Q: What chemical problem does this site pose for a binder?

A: The target, a DeoR/GlpR transcriptional regulator from Bacteroidota, presents a long loop beside a helical surface where greasy side chains lie close to glutamates. A binder has to satisfy the loop's backbone hydrogen bonds and cover the nonpolar surface while accommodating those charges. Every structure and effect described here is computed, not measured.

Q: The target sequence is: MIKEERQRLIIEKLNRDQKINLVELSQLLHVSYDSIRRDVIELEDKGLLKKVHGGAVANSYLSFKTTQGFGIDNQEVLHLTRKAQKLFENHQTILMDGGTTNFHIAEQFPKNLELTVITNSLPLAIVLNEHPKIETILLGGTYHKRYQITVGNQAMRQLEHLRVDLYLMGFNGLDPNVGVTLRNYEESVLKQKMAKSAKKVAICAITEKIHTIETYKVCDLHEIDFLVTSLKPSDPSLNDFRNKGIEII

The starting design, a 67-residue minibinder, is: LEFEFKGMLFIPNPDDPDTEIMHMLYKASNGEYYMVTAPIPKENTGNEDVVQLIIDAGREHLDEEFN

Predicted complex (target, then binder):
């Protein structure tokens, strides 16, 4: 067993059990106690564990946290993301913020699509690594660990120097009289700035968001150029959005 | 469930200037995506062997949580 494989097994065992005994490792891996002791010292020097008397424990950076839920297998969302692909042309600069819909749209980009994508979403930026013809720009700013997005004054300042072709706006509620609304104030301020940086603004709405109102207004309906919906454009539930300068897709 | 590593980024840790938060994105065989995060010392962010060990450990963490 080579050293790299042995050290990997030590880390895997530690991640499983949270603490390990050096004598136990020596027996499990069929190597001398001195070899295990050197491995533990080397791994501690690399910051991968904390050595204790006769063993090792997981340290704080091996305490993994899992954030769930960007890939919901929902036929309505899949239909919506497929329709949204009609918005994109090669050589566009596109602004996309966080949210499940935008994540799915980005994941579903054709591999040959040539874009520049500007985003404040870490998951969206990471998934675009699989698109070799897409240049990705992650906005700076204050990092919100829970939502895995960048926000705040630095993000706002970066937007002042941008004029993008299209902004895909994530949102919580859409009402024909109130407009586009959110549940979070700080995000609503950032999205107002994003909308002003764009030549065109699109919203992609599942049916549950249509005719809903949340606390913080982002923009009026007349500031939206495209409404992409899982519904047929002729659907009667969309009547209140017609003849408002919005292209329903 | 099986988990495919899709990519990663490092972000400065607002709570500890000596570490960064490693963000690892995995796709599960059921189509769900999971982000796994862990703090890592800054000096290890450029060490490919250490980074790979953490990617493998992150996958094992998901295996234990969901299997």
């Amino acid at each position: 067993m080579i050293k790299e494989e042995r050290q990997r097994l030590i880390i895997e065992k530690l991640n499983r059990d949270q603490k390990i005994n050096l004598v136990e490792l020596s027996q499990l891996l069929h190597v001398s106690y001195d070899s295990i002791r050197r491995d533990v010292i080397e791994l501690e020097d690399k910051g991968l564990l904390k050595k204790v008397h006769g063993g090792a424990v997981a340290n704080s950076y091996l305490s993994f946290k899992t954030t769930q839920g960007f890939g919901i297998d929902n036929q309505e969302v899949l239909h919506l993301t497929r329709k949204a692909q009609k918005l994109f042309e090669n050589h566009q600069t596109i602004l996309m913020d966080g949210g499940t819909t935008n994540f799915h749209i980005a994941e579903q980009f054709p591999k040959n699509l040539e874009l520049t994508v500007i985003t404040n979403s870490l998951p969206l930026a990471i998934v675009l690594n699989e698109h070799p013809k897409i240049e990705t720009i992650l906005l700076g700013g204050t990092y919100h660990k829970r939502y895995q997005i960048t926000v705040g004054n630095q993000a706002m300042r970066q937007l002042e120097h941008l004029r993008v072709d299209l902004y895909l706006m994530g949102f919580n509620g859409l009402d024909p009289n109130v407009g586009v609304t959110l549940r979070n104030y700080e995000e609503s301020v950032l999205k107002q700035k994003m909308a002003k940086s764009a030549k065109k603004v699109a919203i992609c709405a599942i049916t549950e968001k249509i005719h809903t109102i949340e606390t913080y207004k982002v923009c009026d309906l007349h500031e939206i150029d495209f409404l992409v919906t899982s519904l047929k454009p002729s659907d009667p539930s969309l009547n209140d959005f017609r003849n408002k300068g919005i292209e329903i897709i | 469930l099986e988990f495919e590593f899709k990519g990663m980024l490092f972000i400065p840790n607002p709570d500890d200037p000596d570490t960064e938060i490693m963000h690892m994105l995995y796709k599960a065989s059921n189509g769900e995506y999971y982000m796994v995060t862990a703090p890592i010392p800054k000096e290890n962010t450029g060490n490919e062997d250490v980074v790979q060990l953490i990617i493998d450990a992150g996958r094992e963490h998901l295996d234990e949580e969901f299997n």

How do they fit together?

A: The binder's third strand runs along the target loop, with M35 and T37 making backbone hydrogen bonds to target T67 and K65. Its first two strands cover target F103, L122, I126 and Y143, and its helix helps enclose target F64.

Q: What does E32I do in the first round?

A: Predicted affinity is higher, and this becomes the working design. On the third strand, the glutamate only grazes target G69, G71 and I72, whereas isoleucine rests against G69 and F70. Binder L25 also gains F70 while losing target V127. A nonpolar side chain that favors strands probably suits this stretch of loop better than a charge without a partner.

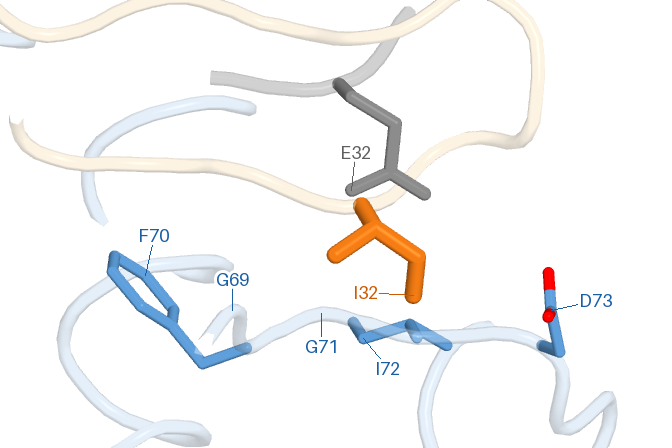
E32I near target G69, F70 and G71, with the old side chain gray, the new one orange and target residues blue. The close-ups each come from a single predicted structure, whose polar contacts are dashed; some don't hold up in repeat predictions, and the text doesn't count them.

Q: And I11L, on the first strand?

A: The swap is computed to be favorable and is carried forward with E32I. Both side chains touch target L122 and Y143. The binder shifts, its L53 reaches target K50, and its H23 loses a hydrogen bond to Y143. Leucine's different branching may fit better, but the contacts alone do not explain the gain.

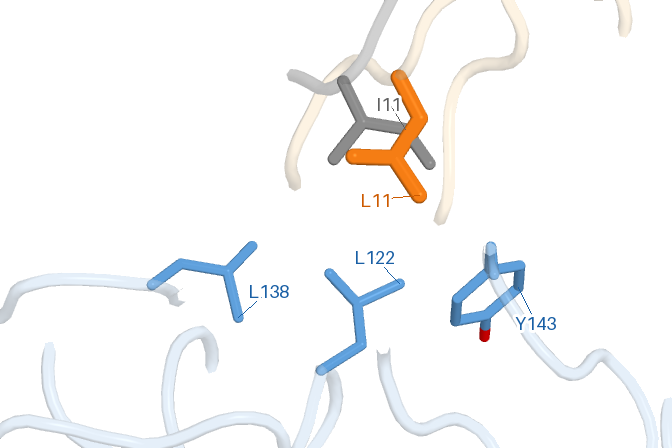
I11L with target L122, L138 and Y143.

Q: What happens with Y33G, on the third strand?

A: Predicted affinity is far lower than for the working design. There, the tyrosine lies against target F70, F103 and E107, hydrogen-bonds to E107, and pairs its backbone with that of F70. Glycine keeps only the backbone bond. Binder K27 comes into closer contact with E107, but that apparently cannot make up for the missing ring and hydroxyl.

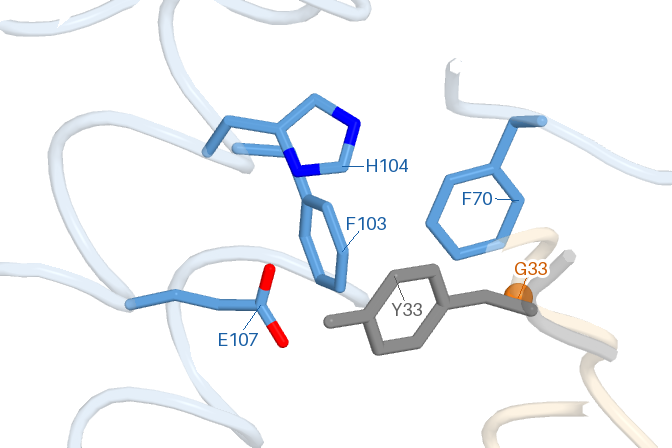
Y33G with target F70, F103, H104 and E107.

Q: How about Y33D?

A: It is computed to be strongly unfavorable, so tyrosine stays. Aspartate touches target F103 and makes backbone bonds to G69 and F70, but loses the side-chain contact with F70, and the binder shifts. It also sets a negative charge near target E107, where tyrosine offers a hydrogen bond. Repulsion may contribute, though glycine shows that a large loss can occur without it.

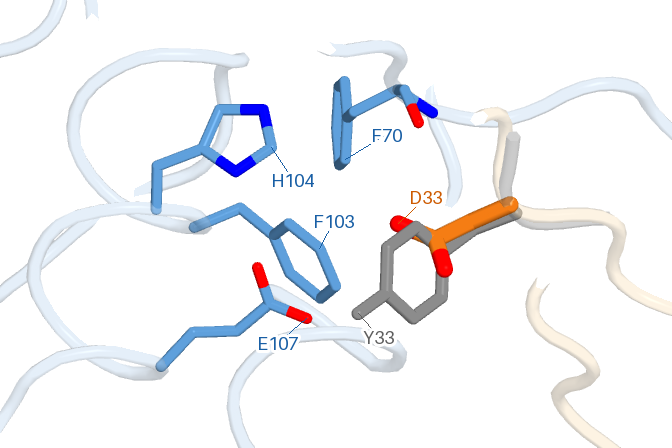
Y33D with target F70, F103, H104 and E107.

Q: What about L53V, in the binder's helix?

A: Predicted affinity is about the same, and the swap is not kept. Leucine touches target K50, while the shorter valine meets V52 and V57 on the target's strands. One modest contact seems to be traded for others of similar value.

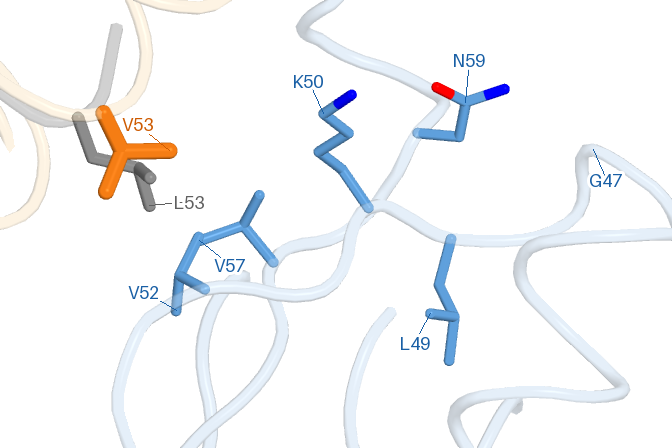
L53V with target K50, V52 and V57.

Q: How does Y33M fare?

A: It is computed to be unfavorable, though less so than glycine or aspartate. Methionine preserves the backbone bond and the contacts with target F70 and F103, but neither touches nor hydrogen-bonds to E107. Binder K6 also loses its salt bridge to target E130. The three substitutions suggest that nonpolar bulk does part of tyrosine's job, with the ring's shape and hydroxyl probably supplying more. Tyrosine remains.

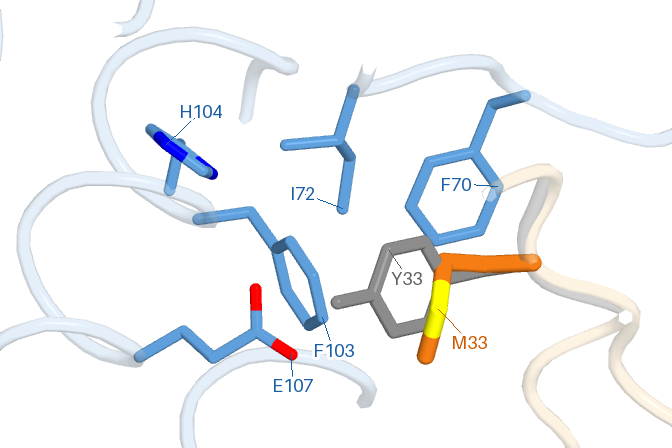
Y33M with target F70, F103 and E107.

Q: What does V50D do in the binder's helix?

A: Predicted affinity hardly moves, and valine stays. Valine only brushes target V52, whereas aspartate lies against target K19 and forms a salt bridge with it. Binder L53 loses target K50. An exposed ion pair often gains little over leaving both charges in water, which may be the case here.

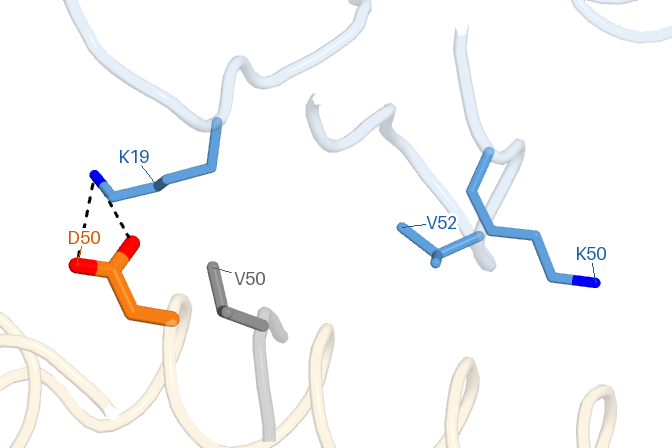
V50D with target K19, K50 and V52.

Q: And N44D, in a binder loop?

A: The swap is computed to be neutral and is left out. Asparagine has no consistent partner in the working design. Aspartate gains a salt bridge to target K19 and a hydrogen bond to target Y61, while binder L53 again leaves K50. The cost of fixing a loop in place and shedding water could offset the new bonds.

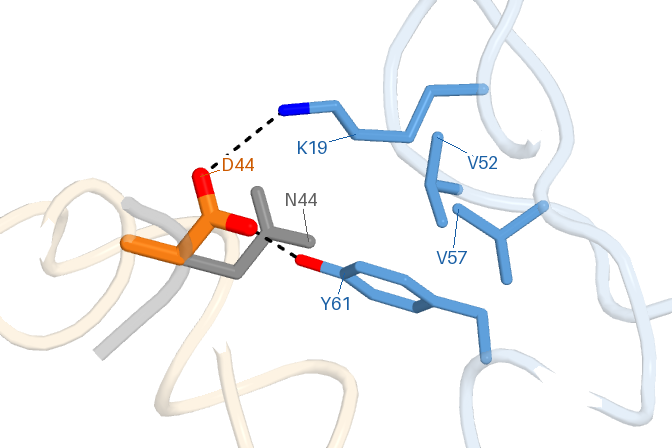
N44D with target K19 and Y61.

Q: What comes of N47D, also in a loop?

A: There is no appreciable change in predicted affinity, so the working design stands. Asparagine makes no lasting contact, and aspartate only skims target K19. The position is probably too peripheral for its charge to count.

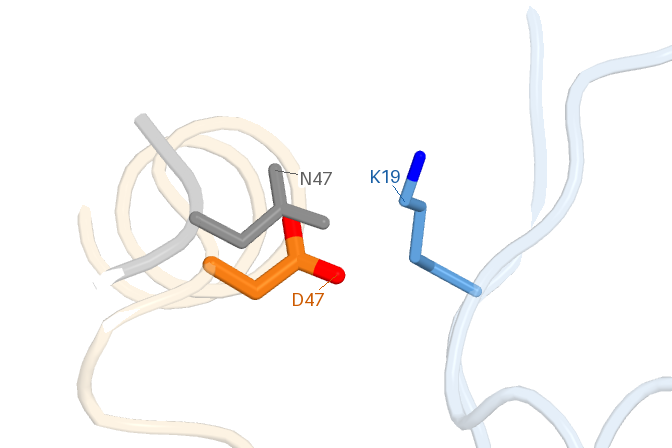
N47D with target K19.

Q: What about G31N, on the third strand?

A: Predicted affinity is essentially level, and glycine is retained. Glycine has no regular contact with the target, while asparagine touches and hydrogen-bonds to target D73. That bond may simply replace one to water.

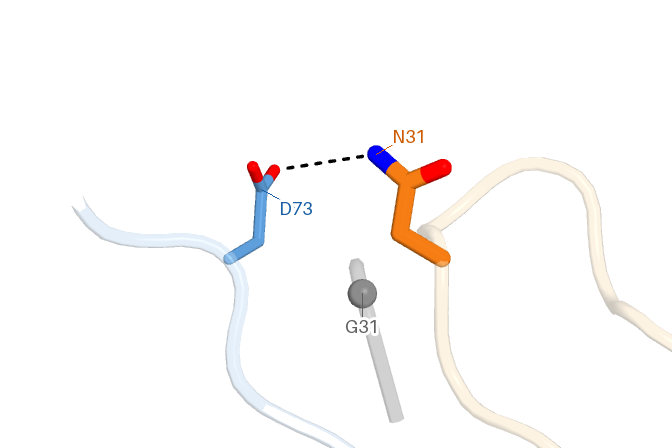
G31N with target D73.

Q: How does L53T compare with the working design?

A: It is computed to be neither favorable nor unfavorable, and is not adopted. Threonine exchanges leucine's contact with target K50 for contacts with K19 and V57. A small polar side chain therefore seems as acceptable at this helix position as a nonpolar one.

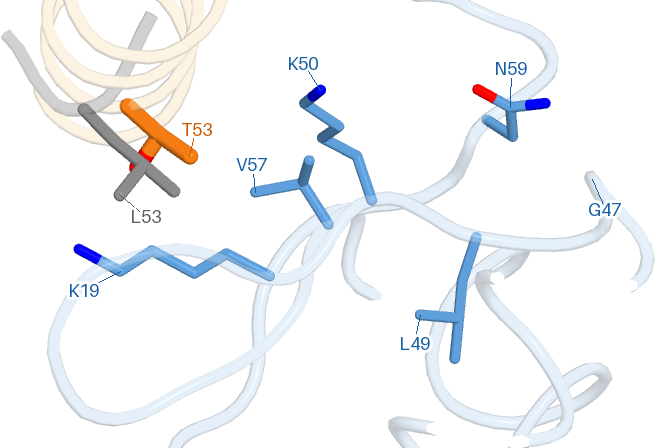
L53T with target K19, K50 and V57.

Q: And the binder swap L62V, further along the helix?

A: Predicted affinity is much the same, so leucine stays. Either side chain makes only glancing contact with target T66, leaving little at the interface for the swap to alter.

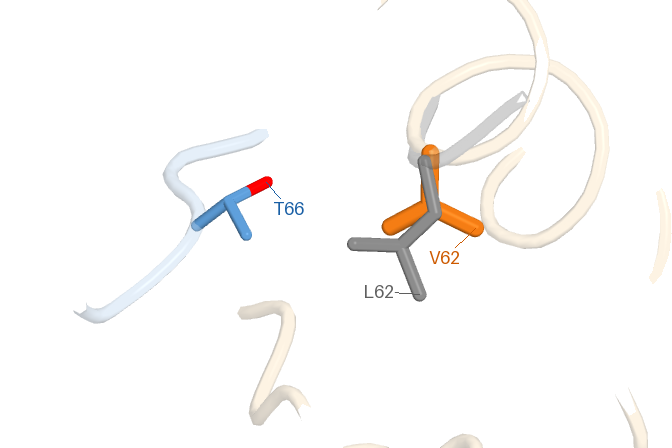
L62V with target T66.

Q: What does L25V do on the second strand?

A: Predicted affinity is lower, and the swap is dropped. Leucine spans target F70, F103 and I126, but valine reaches only I126. The binder shifts, its K27 loses the salt bridge to target E107, and its M35 loses I126. Leucine's extra length likely lets it connect the target's loop and helices, helping to seat its own neighbors.

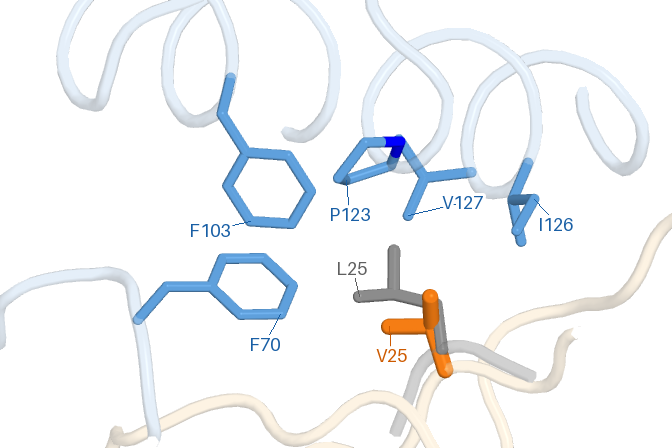
L25V with target F70, F103 and I126.

Q: What happens with L53E?

A: The swap is computed to be roughly neutral and is not carried forward. Glutamate gives up the contact with target K50 and finds no stable replacement. Together with valine and threonine, it suggests that this position contributes little. The same contact also disappears in several neutral rounds at other positions.

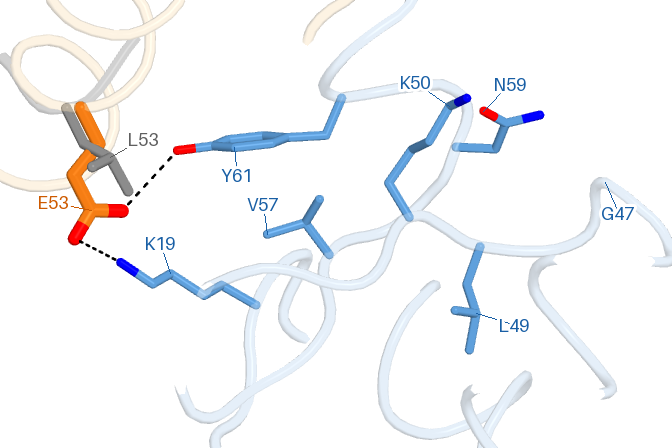
L53E with target K19, K50 and V57.

Q: And K6R, on the first strand?

A: Predicted affinity is about unchanged, and lysine stays. Lysine pairs with target E130, while arginine bridges to both E130 and E107. However, binder K27 loses its own salt bridge to E107, so the pairing appears to be redistributed with no net benefit.

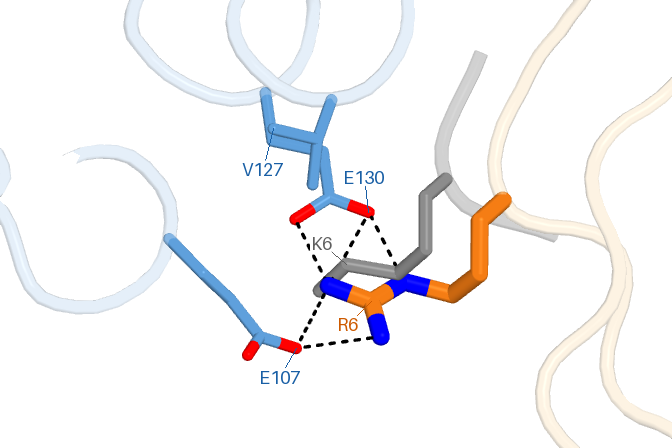
K6R with target E107, V127 and E130.

Q: Which design comes out best overall?

A: It is E32I/I11L, with a higher predicted affinity than the starting design and a confidently modelled interface.

Its sequence is: LEFEFKGMLFLPNPDDPDTEIMHMLYKASNGIYYMVTAPIPKENTGNEDVVQLIIDAGREHLDEEFN

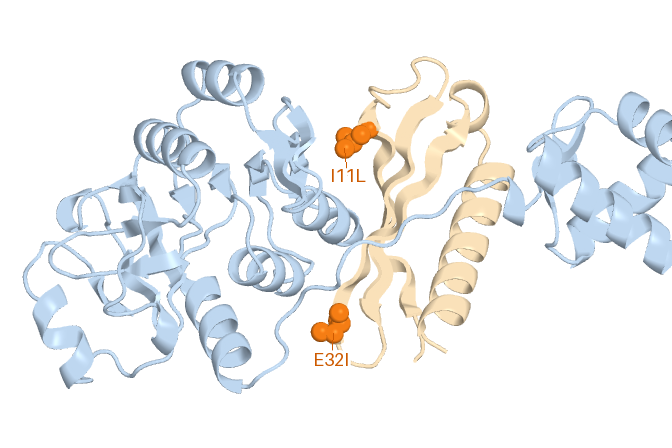
The final complex, with the target pale blue, the binder pale orange and the side chains changed from the start as orange spheres.

Q: What does this target want from a binder?

A: The predictions favor a strand that pairs with the target loop at K65, T67 and F70, backed by well-fitted nonpolar side chains. Binder position 33 does best with tyrosine, which covers target F70 and F103 and hydrogen-bonds to E107. Position 25 favors leucine's reach across F70, F103 and I126. Isoleucine is preferred to glutamate at 32, beside the loop, and leucine to isoleucine at 11, against target L122 and Y143.

Binder M24, V36, A38, I54, A57 and H61 surround target F64, although no round tests them. Binder K6 and K27 supply positive partners for target E130 and E107.

The predictions argue against shortening position 25 or replacing the tyrosine at 33, especially with a tiny or acidic residue. They show no clear reward for extra polar contacts at the rim, from binder positions 31, 44 or 50, and little preference among the side chains tried at 47, 53 and 62.